# Substitutions in a minibinder against NADH pyrophosphatase

The surface of NADH pyrophosphatase covered by this binder was built mostly from strands and loops, with aromatic and aliphatic side chains lying among charged ones. The binder, a helical protein of 92 residues, met it chiefly through its second helix.

Target sequence: MKKIDDLKAGVAVIILNKENQVLLQKRADVGLWGIPSGHVEIGETVSEAVIREVKEETNLDVRIEKLIGVYSDPDSQVFKYPNGKAVHFITTCFLAEITGGELTCNSDESLEIKFFDPDNLPADLLTMHPQWLEDALSKKETAFIR

Starting binder: NEEADLARERERRRELEESNAYLRRLIPETRRRAAAGTSDPEENLREMRSLVQQYDLFKSEIRQSPVDTSESKALLARMSALMVEFAAAAFQ

In silico complex, binder last:
Amino acid sequence: MKKIDDLKAGVAVIILNKENQVLLQKRADVGLWGIPSGHVEIGETVSEAVIREVKEETNLDVRIEKLIGVYSDPDSQVFKYPNGKAVHFITTCFLAEITGGELTCNSDESLEIKFFDPDNLPADLLTMHPQWLEDALSKKETAFIR
Amino acid sequence: NEEADLARERERRRELEESNAYLRRLIPETRRRAAAGTSDPEENLREMRSLVQQYDLFKSEIRQSPVDTSESKALLARMSALMVEFAAAAFQ
């Protein structure tokens, strides 16, 4: 049995434009693409965390449209740190609609931010879960529990 | 309480120092494997995901901290620079 030292809550956000393209950011800290994501802070709801993270990372205002799923499988959501700690994340992934703001690439956080066709994603992509995109594009009305 | 917040800041600095030391060791090892043609892309991705999660957790904690976090911010900036070096070695 794997030793897990801590349990944390996270959020991840799929933002689609009117052409159904997905918003990705190329992180300045690692030079890899990913969807907006972050940790739920103490005292914060998951909705508040989503809105905060999106605003911080992209300057967009969003409204949550739907819960895509909850991702907690230890095979993909346990992270081992250099100090020997293992942290298990329970991450909720949401679909969100842009309601305002002006997309801004904050050079401290991102090298680039842009929309991609789901059929033509960049090869150097950090994924939160192996099935995140398939789940996001699903027409299933109920959220995935993974 | 201020005492608990200062204790957490001290612990955070130690954790960041450990992560930075780890990265300094990991980078030349990763470069050697790349030069020898023995890189493991799946392992490199696992390492990167874990470092990114830890880095993001540090950022979140620093944002929420009510005490002076200047030293942790400096160590976090070093971590980011080292993570860029690791990514270049691992994914080029």
């Amino acid at each position: 049995m794997k030793k897990i030292d801590d349990l944390k809550a996270g959020v991840a956000v799929i933002i689609l434009n009117k052409e159904n393209q997905v918003l990705l950011q190329k992180r300045a800290d690692v030079g890899l693409w990913g969807i907006p994501s972050g940790h739920v802070e103490i005292g914060e709801t998951v909705s508040e965390a989503v809105i905060r993270e999106v605003k911080e990372e992209t300057n967009l205002d969003v409204r949550i449209e739907k819960l895509i799923g909850v991702y907690s499988d230890p095979d993909s959501q346990v992270f081992k740190y250099p100090n020997g700690k293992a942290v298990h994340f329970i991450t909720t992934c949401f679909l969100a609609e842009i309601t305002g703001g002006e997309l801004t690439c904050n050079s401290d956080e991102s090298l680039e931010i842009k929309f991609f066709d789901p059929d033509n994603l960049p090869a150097d992509l950090l994924t939160m879960h192996p099935q995140w995109l398939e789940d996001a594009l699903s027409k299933k009305e109920t959220a995935f529990i993974r | 309480n201020e005492e608990a917040d200062l204790a957490r800041e001290r612990e955070r600095r130690r954790e960041l120092e450990e992560s930075n030391a780890y990265l300094r060791r990991l980078i030349p090892e990763t470069r050697r494997r790349a030069a020898a043609g023995t890189s493991d892309p799946e392992e490199n991705l696992r390492e990167m995901r874990s470092l990114v999660q830890q880095y993001d957790l540090f950022k979140s904690e620093i944002r929420q901290s009510p005490v002076d976090t200047s030293e942790s911010k400096a160590l976090l900036a070093r971590m980011s620079a080292l993570m860029v070096e690791f990514a270049a070695a691992a994914f080029q």

All structures and outcomes here were computed, and none was measured in an assay. Each mutant carried two substitutions in the binder and was compared with the baseline, the best design up to that point.

## Q54K and F91Y

Gln54 rested against the target's Tyr81, and Phe91 against its Leu32. The mutant scored far below the starting design. It could not be placed on the target with confidence, so neither the added charge nor the added hydroxyl could be singled out.

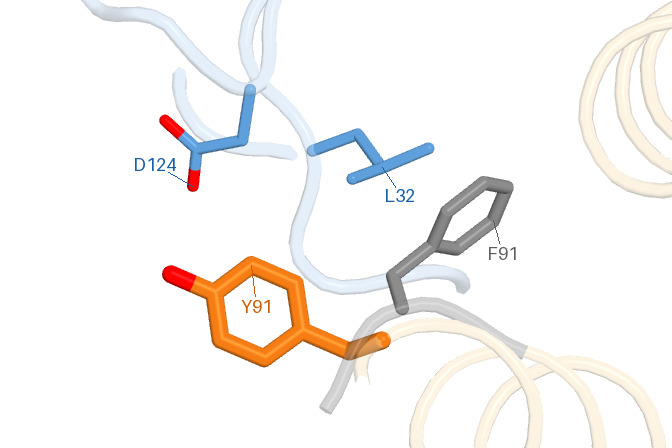
F91Y overlaid on the earlier pose near target Leu32 and Asp124, with the old side chain gray, the new one orange and target residues blue. These views use one predicted model apiece and draw its polar contacts as dashes; the discussion ignores those that don't recur across predictions.

## Q53M and R63K

Gln53 hydrogen-bonded to the target's His39 and lay against its Phe79 and Phe89. Arg63 formed a salt bridge with target Glu56, close to the like charge of target Arg52. The calculation favored this mutant, which became the baseline.

Met53 gave up the hydrogen bond, kept both phenylalanine contacts and reached target Met128, while Lys63 retained the arginine's partners. A flexible, nonpolar side chain plausibly suited this hydrophobic patch better than an amide, although the substitutions were not separated.

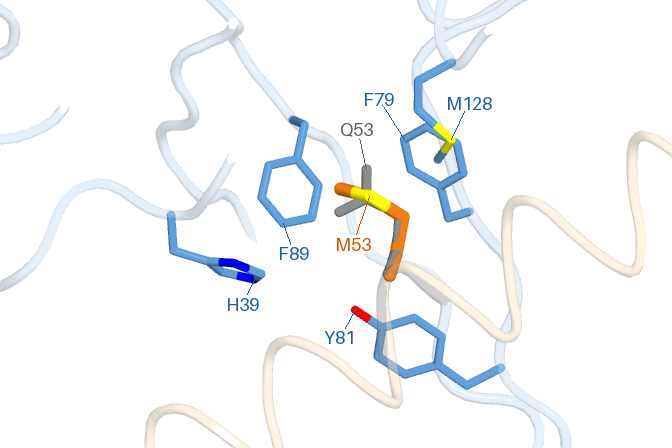
Q53M among target His39, Phe79, Phe89 and Met128.

## Q54E and A81E

Gln54 lay on the target's Tyr81, whereas the binder's Ala81 had no lasting contact. The mutant was inferior by the score. Glu54 left the tyrosine and only grazed target Lys80 and Pro82, and the binder's Ser50 and Leu51 lost contacts with those same residues. Glu81 remained uninvolved, suggesting that the cost lay in loosening the hold around position 54.

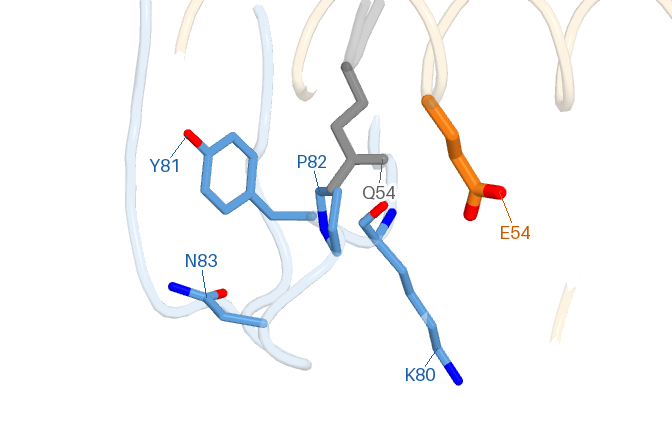
Q54E beside target Lys80, Tyr81 and Pro82.

## R49Q and S80F

Arg49 lay against the target's Phe79 and Met128 and hydrogen-bonded to its Thr127. Ser80 hydrogen-bonded to the backbone of target Asp29. Predicted binding was much weaker. Gln49 kept only a bond to the Thr127 backbone, and Phe80 touched target Ala28 and Asp29 without the serine's hydrogen bond. Either loss could have mattered.

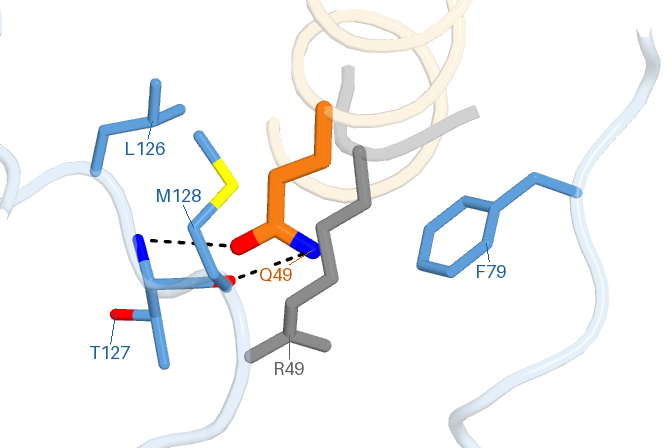
R49Q near target Phe79, Thr127 and Met128.

## Q54R and K59R

Gln54 contacted the target's Tyr81, and Lys59 formed a salt bridge with its Glu109, near its Arg27. The calculation strongly disfavored the mutant and found no reliable pose. Since K59R preserved charge, Q54R was the more suspect substitution, though this remained an inference.

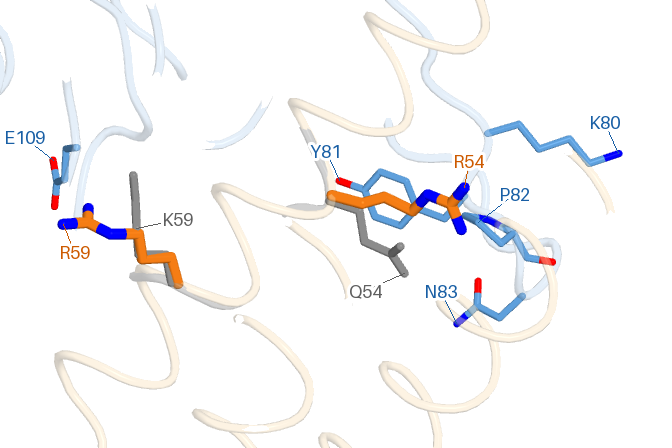
Q54R and K59R overlaid on the earlier pose near target Tyr81 and Glu109.

## Y22M and L57R

Tyr22 leaned on the target's Pro82, and Leu57 on its Lys8 and His39. This pair scored far below the baseline, with the binder's position left uncertain. An arginine beside target Lys8 may have been repelled, but removing the ring from the proline could also have contributed.

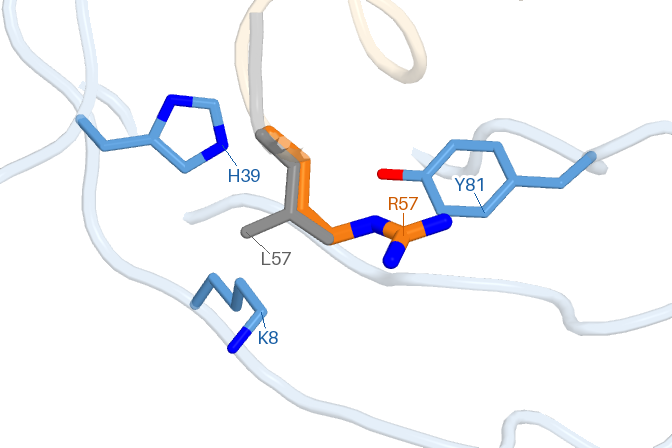
L57R overlaid on the earlier pose near target Lys8, His39 and Tyr81.

## Q54R and K59Y

The target's Tyr81 was again the partner of Gln54, and its Glu109 the partner of Lys59. The mutant was far inferior by the score and had no dependable pose. Tyrosine could not supply the salt bridge, but the similar outcome with arginine at 59 pointed toward the shared Q54R.

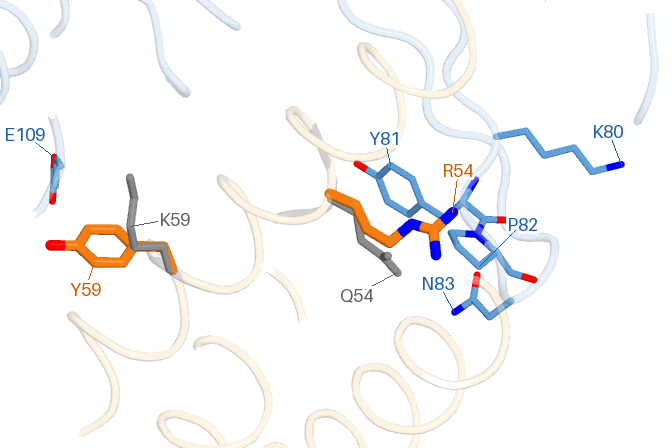
Q54R and K59Y overlaid on the earlier pose near target Tyr81 and Glu109.

## R49K and Q64G

Arg49 engaged the target's Phe79, Thr127 and Met128, while Gln64 touched its Glu41. The mutant was predicted to bind much more weakly. Lys49 only brushed Thr127, and Gly64 made no persistent contact. Positive charge alone did not preserve the arginine's interactions, and glycine may also have destabilized the helix.

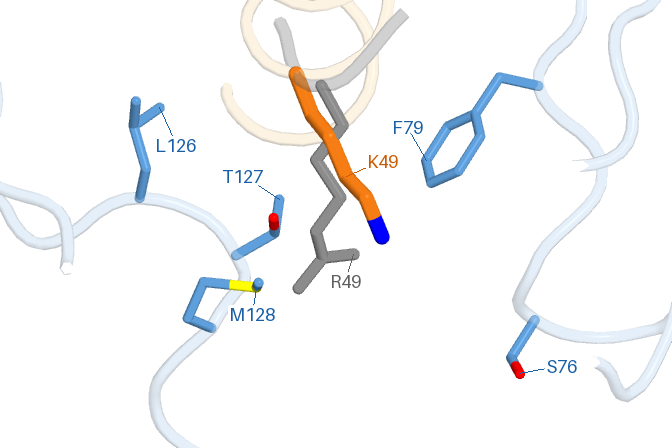
R49K near target Phe79, Thr127 and Met128.

## R49V and K63H

Arg49 supplied hydrogen bonds to the target's Thr127, and Lys63 a salt bridge to its Glu56. The result fell below the baseline in score. Val49 still touched target Phe79 and Met128 but offered no side-chain hydrogen bond, and the shorter, largely neutral His63 disengaged. Losing these polar links probably accounted for the decline.

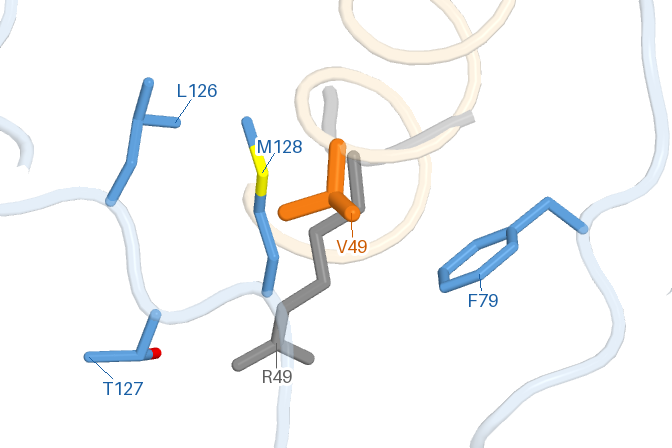
R49V beside target Phe79, Thr127 and Met128.

## R49I and S80R

Arg49 and Ser80 hydrogen-bonded to the target's Thr127 and Asp29, respectively. The pair was heavily disfavored by the calculation. Ile49 kept the contacts with target Phe79 and Met128, and Arg80 touched Asp29 without forming a salt bridge. Neither kept its predecessor's hydrogen bonding, which nonpolar contact apparently could not replace.

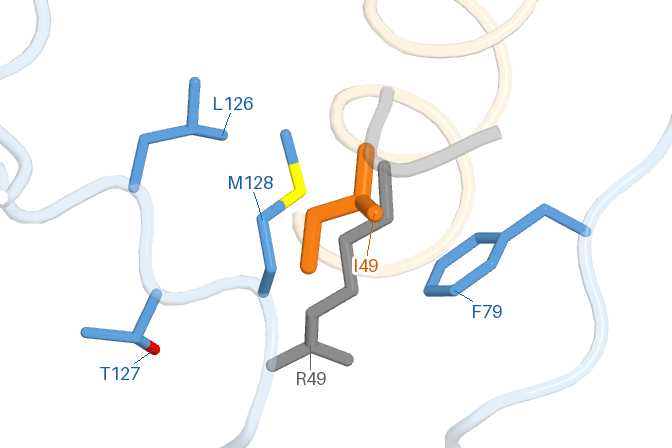
R49I beside target Phe79, Thr127 and Met128.

## Y22K and Y55F

Tyr22 lay on the target's Pro82, and Tyr55 on its Asp29. The mutant scored far lower. Both new residues kept those partners, although the binder's Ser80 no longer pressed against Asp29. The contacts did not explain so large a drop.

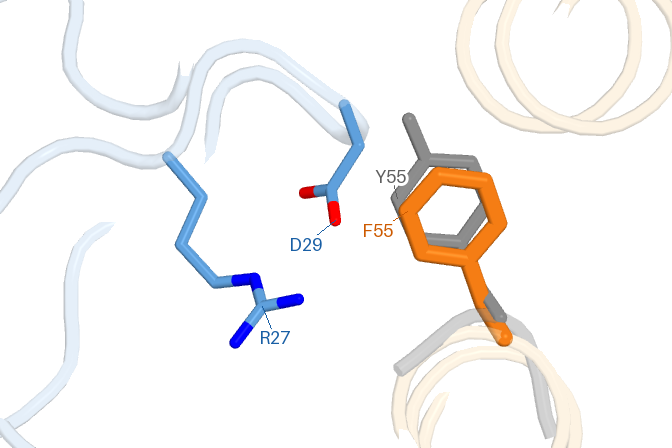
Y55F near target Arg27 and Asp29.

## Q54H and D56N

Gln54 touched the target's Tyr81, and Asp56 formed a salt bridge with its Arg27, near its Asp29. The calculation put this mutant far behind the baseline and gave no trustworthy pose. Neutral asparagine could not maintain the charge pair, a plausible cost that could not be separated from that of the histidine.

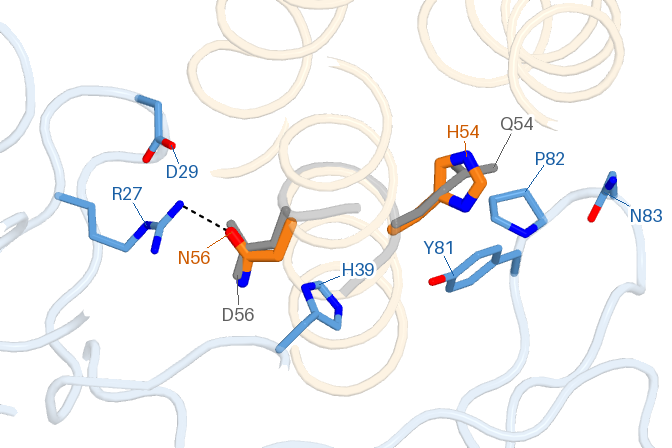
Q54H and D56N near target Arg27, Asp29 and Tyr81.

## R49Y and V52I

Arg49 lay by the target's Phe79, Thr127 and Met128, and Val52 against its Leu126. Much weaker binding was predicted, with no well-defined placement. A rigid ring and a larger branched side chain, one helical turn apart, may have crowded this region.

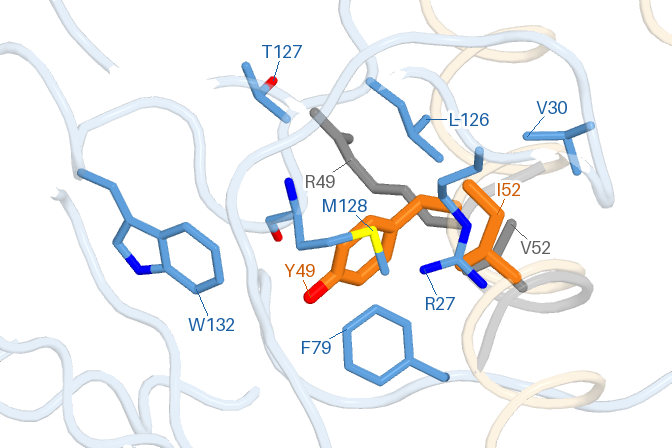
R49Y and V52I overlaid on the earlier pose near target Phe79, Leu126, Thr127 and Met128.

## S19A and M53Q

Ser19 touched the target's Pro82, and Met53 its Phe79, Phe89 and Met128. By the score, the mutant was far inferior. Ala19 hardly reached the proline, while Gln53 recovered the hydrogen bond to target His39 and lost Met128. This supported a preference for methionine at 53, though S19A may have shared the cost.

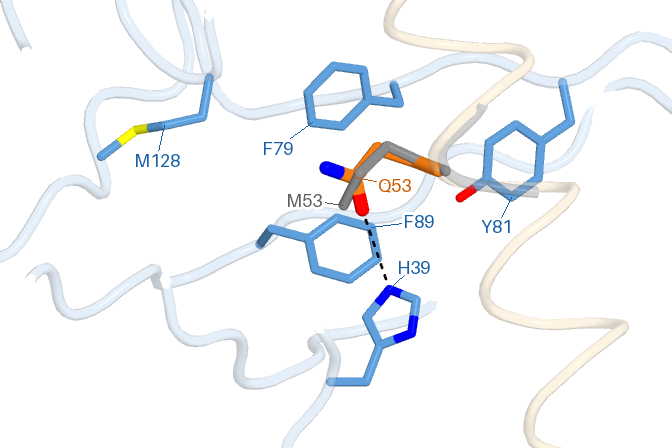
M53Q among target His39, Phe79, Phe89 and Met128.

## K63H and M83K

Lys63 paired with the target's Glu56, and Met83 rested on its Val30. The mutant scored well below the baseline. His63 again disengaged. Lys83 kept Val30 and gained a salt bridge to target Asp29, but the binder's Met48 and Val52 lost contact with target Leu126. The new charge pair apparently did not offset these losses.

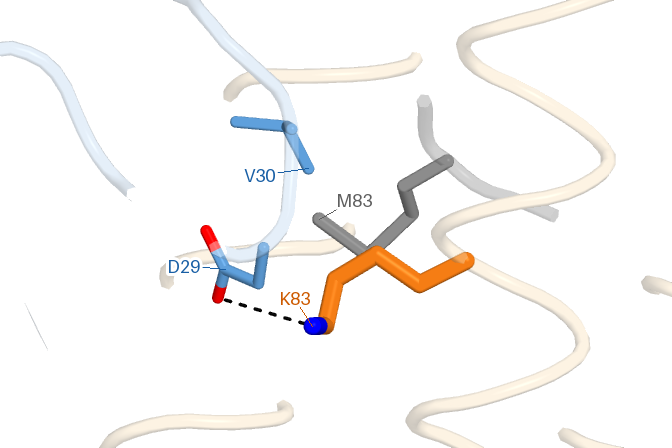
M83K beside target Asp29 and Val30.

## S50F and Q54V

Ser50 touched the target's Phe79 and hydrogen-bonded to its Lys80 backbone, while Gln54 lay on its Tyr81. The calculation disfavored this pair. Both aromatic contacts survived, but the hydrogen bond disappeared, as did the salt bridge from the binder's Lys59 to target Glu109. Again, nonpolar contact seemed a poor exchange for polar links.

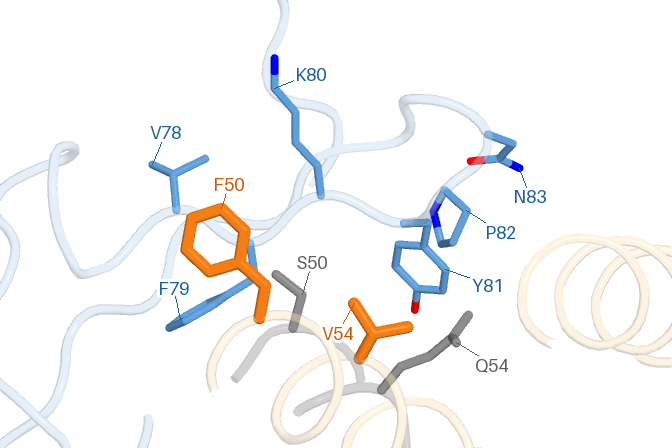
S50F and Q54V beside target Phe79, Lys80 and Tyr81.

## R49Q and F91R

Arg49 contacted the target's Phe79, Thr127 and Met128, and Phe91 lay against its Leu32. The mutant was predicted to bind more tightly and became the baseline.

Gln49 touched target Phe79 and Leu126 and kept the hydrogen bond to the Thr127 backbone. Arg91 exchanged the Leu32 contact for hydrogen bonds to the backbone of target Val30 and Gly31, probably because its long side chain could reach exposed carbonyls. R49Q had scored far lower alongside S80F, so its companion mattered, but its own contribution remained unknown.

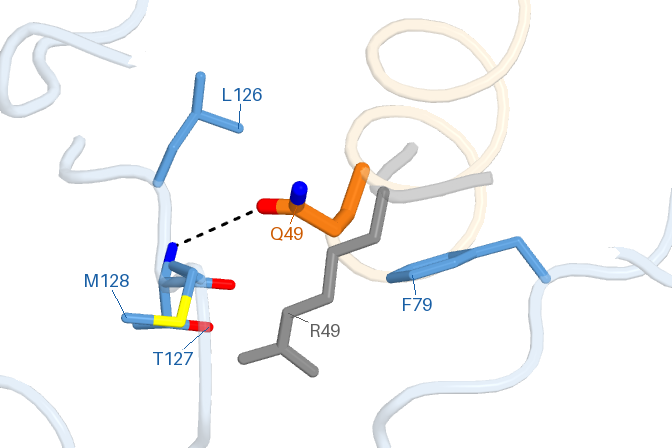
R49Q near target Phe79, Leu126 and Thr127.

## Q54E and K63R

Gln54 lay on the target's Tyr81, and Lys63 now formed salt bridges with its Glu41 and Glu56. This mutant scored below the new baseline. Arg63 kept both bridges, and Glu54 touched target Tyr81 and Pro82. The contacts offered no clear explanation, although Q54E had also appeared in an earlier disfavored pair.

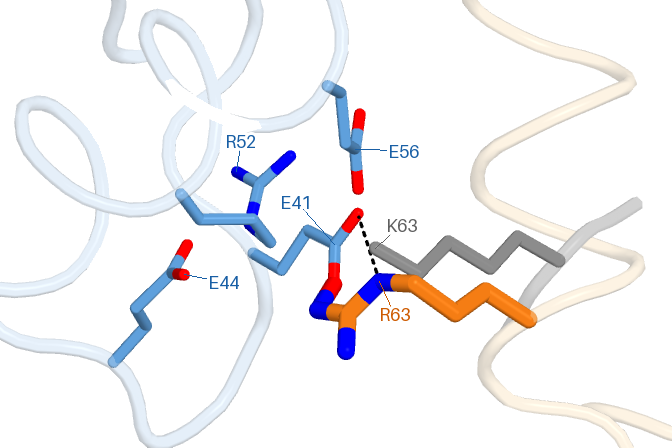
K63R among target Glu41, Arg52 and Glu56.

## The final design

The best design carried R49Q, Q53M, R63K and F91R. It scored far above the starting binder, and its interface was predicted with confidence.

Final binder: NEEADLARERERRRELEESNAYLRRLIPETRRRAAAGTSDPEENLREMQSLVMQYDLFKSEIKQSPVDTSESKALLARMSALMVEFAAAARQ

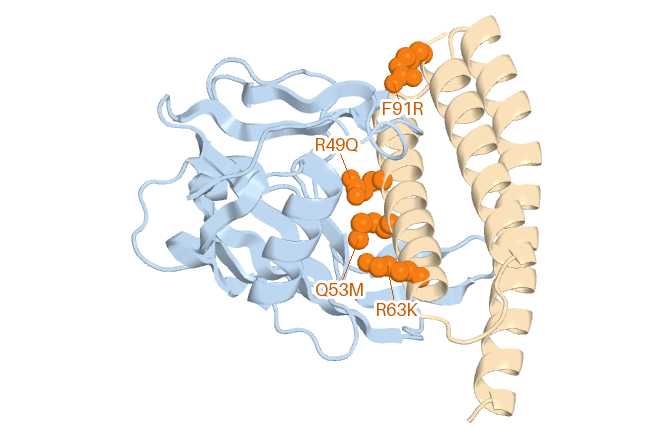
The final complex, with the target pale blue, the binder pale orange and side chains that differ from the start as orange spheres.

## What the predictions favored on this target

The second helix carried most of the interface. The predictions favored nonpolar side chains at its center: Met53 against the target's Phe79 and Phe89, Val52 against its Val30 and Leu126, and Leu57 against its Lys8, His39 and Tyr81. Around these lay complementary charges, with binder Asp56 facing target Arg27, Lys59 facing target Glu109, and Lys63 facing target Glu41 and Glu56.

Hydrogen bonds to the target's backbone were also favored, from glutamine or arginine at binder position 49 to Thr127, and from arginine at 91 to Val30 and Gly31. Binder Gln54 on target Tyr81 and binder Tyr22 on target Pro82 were best left alone, since every mutant that altered either scored lower.

The calculations argued against charge at 54 or 57, histidine at 63, hydrophobic residues or lysine at 49, and bulky replacements for the serines at 50 and 80. Because substitutions always came in pairs, these preferences remained inferences about individual positions.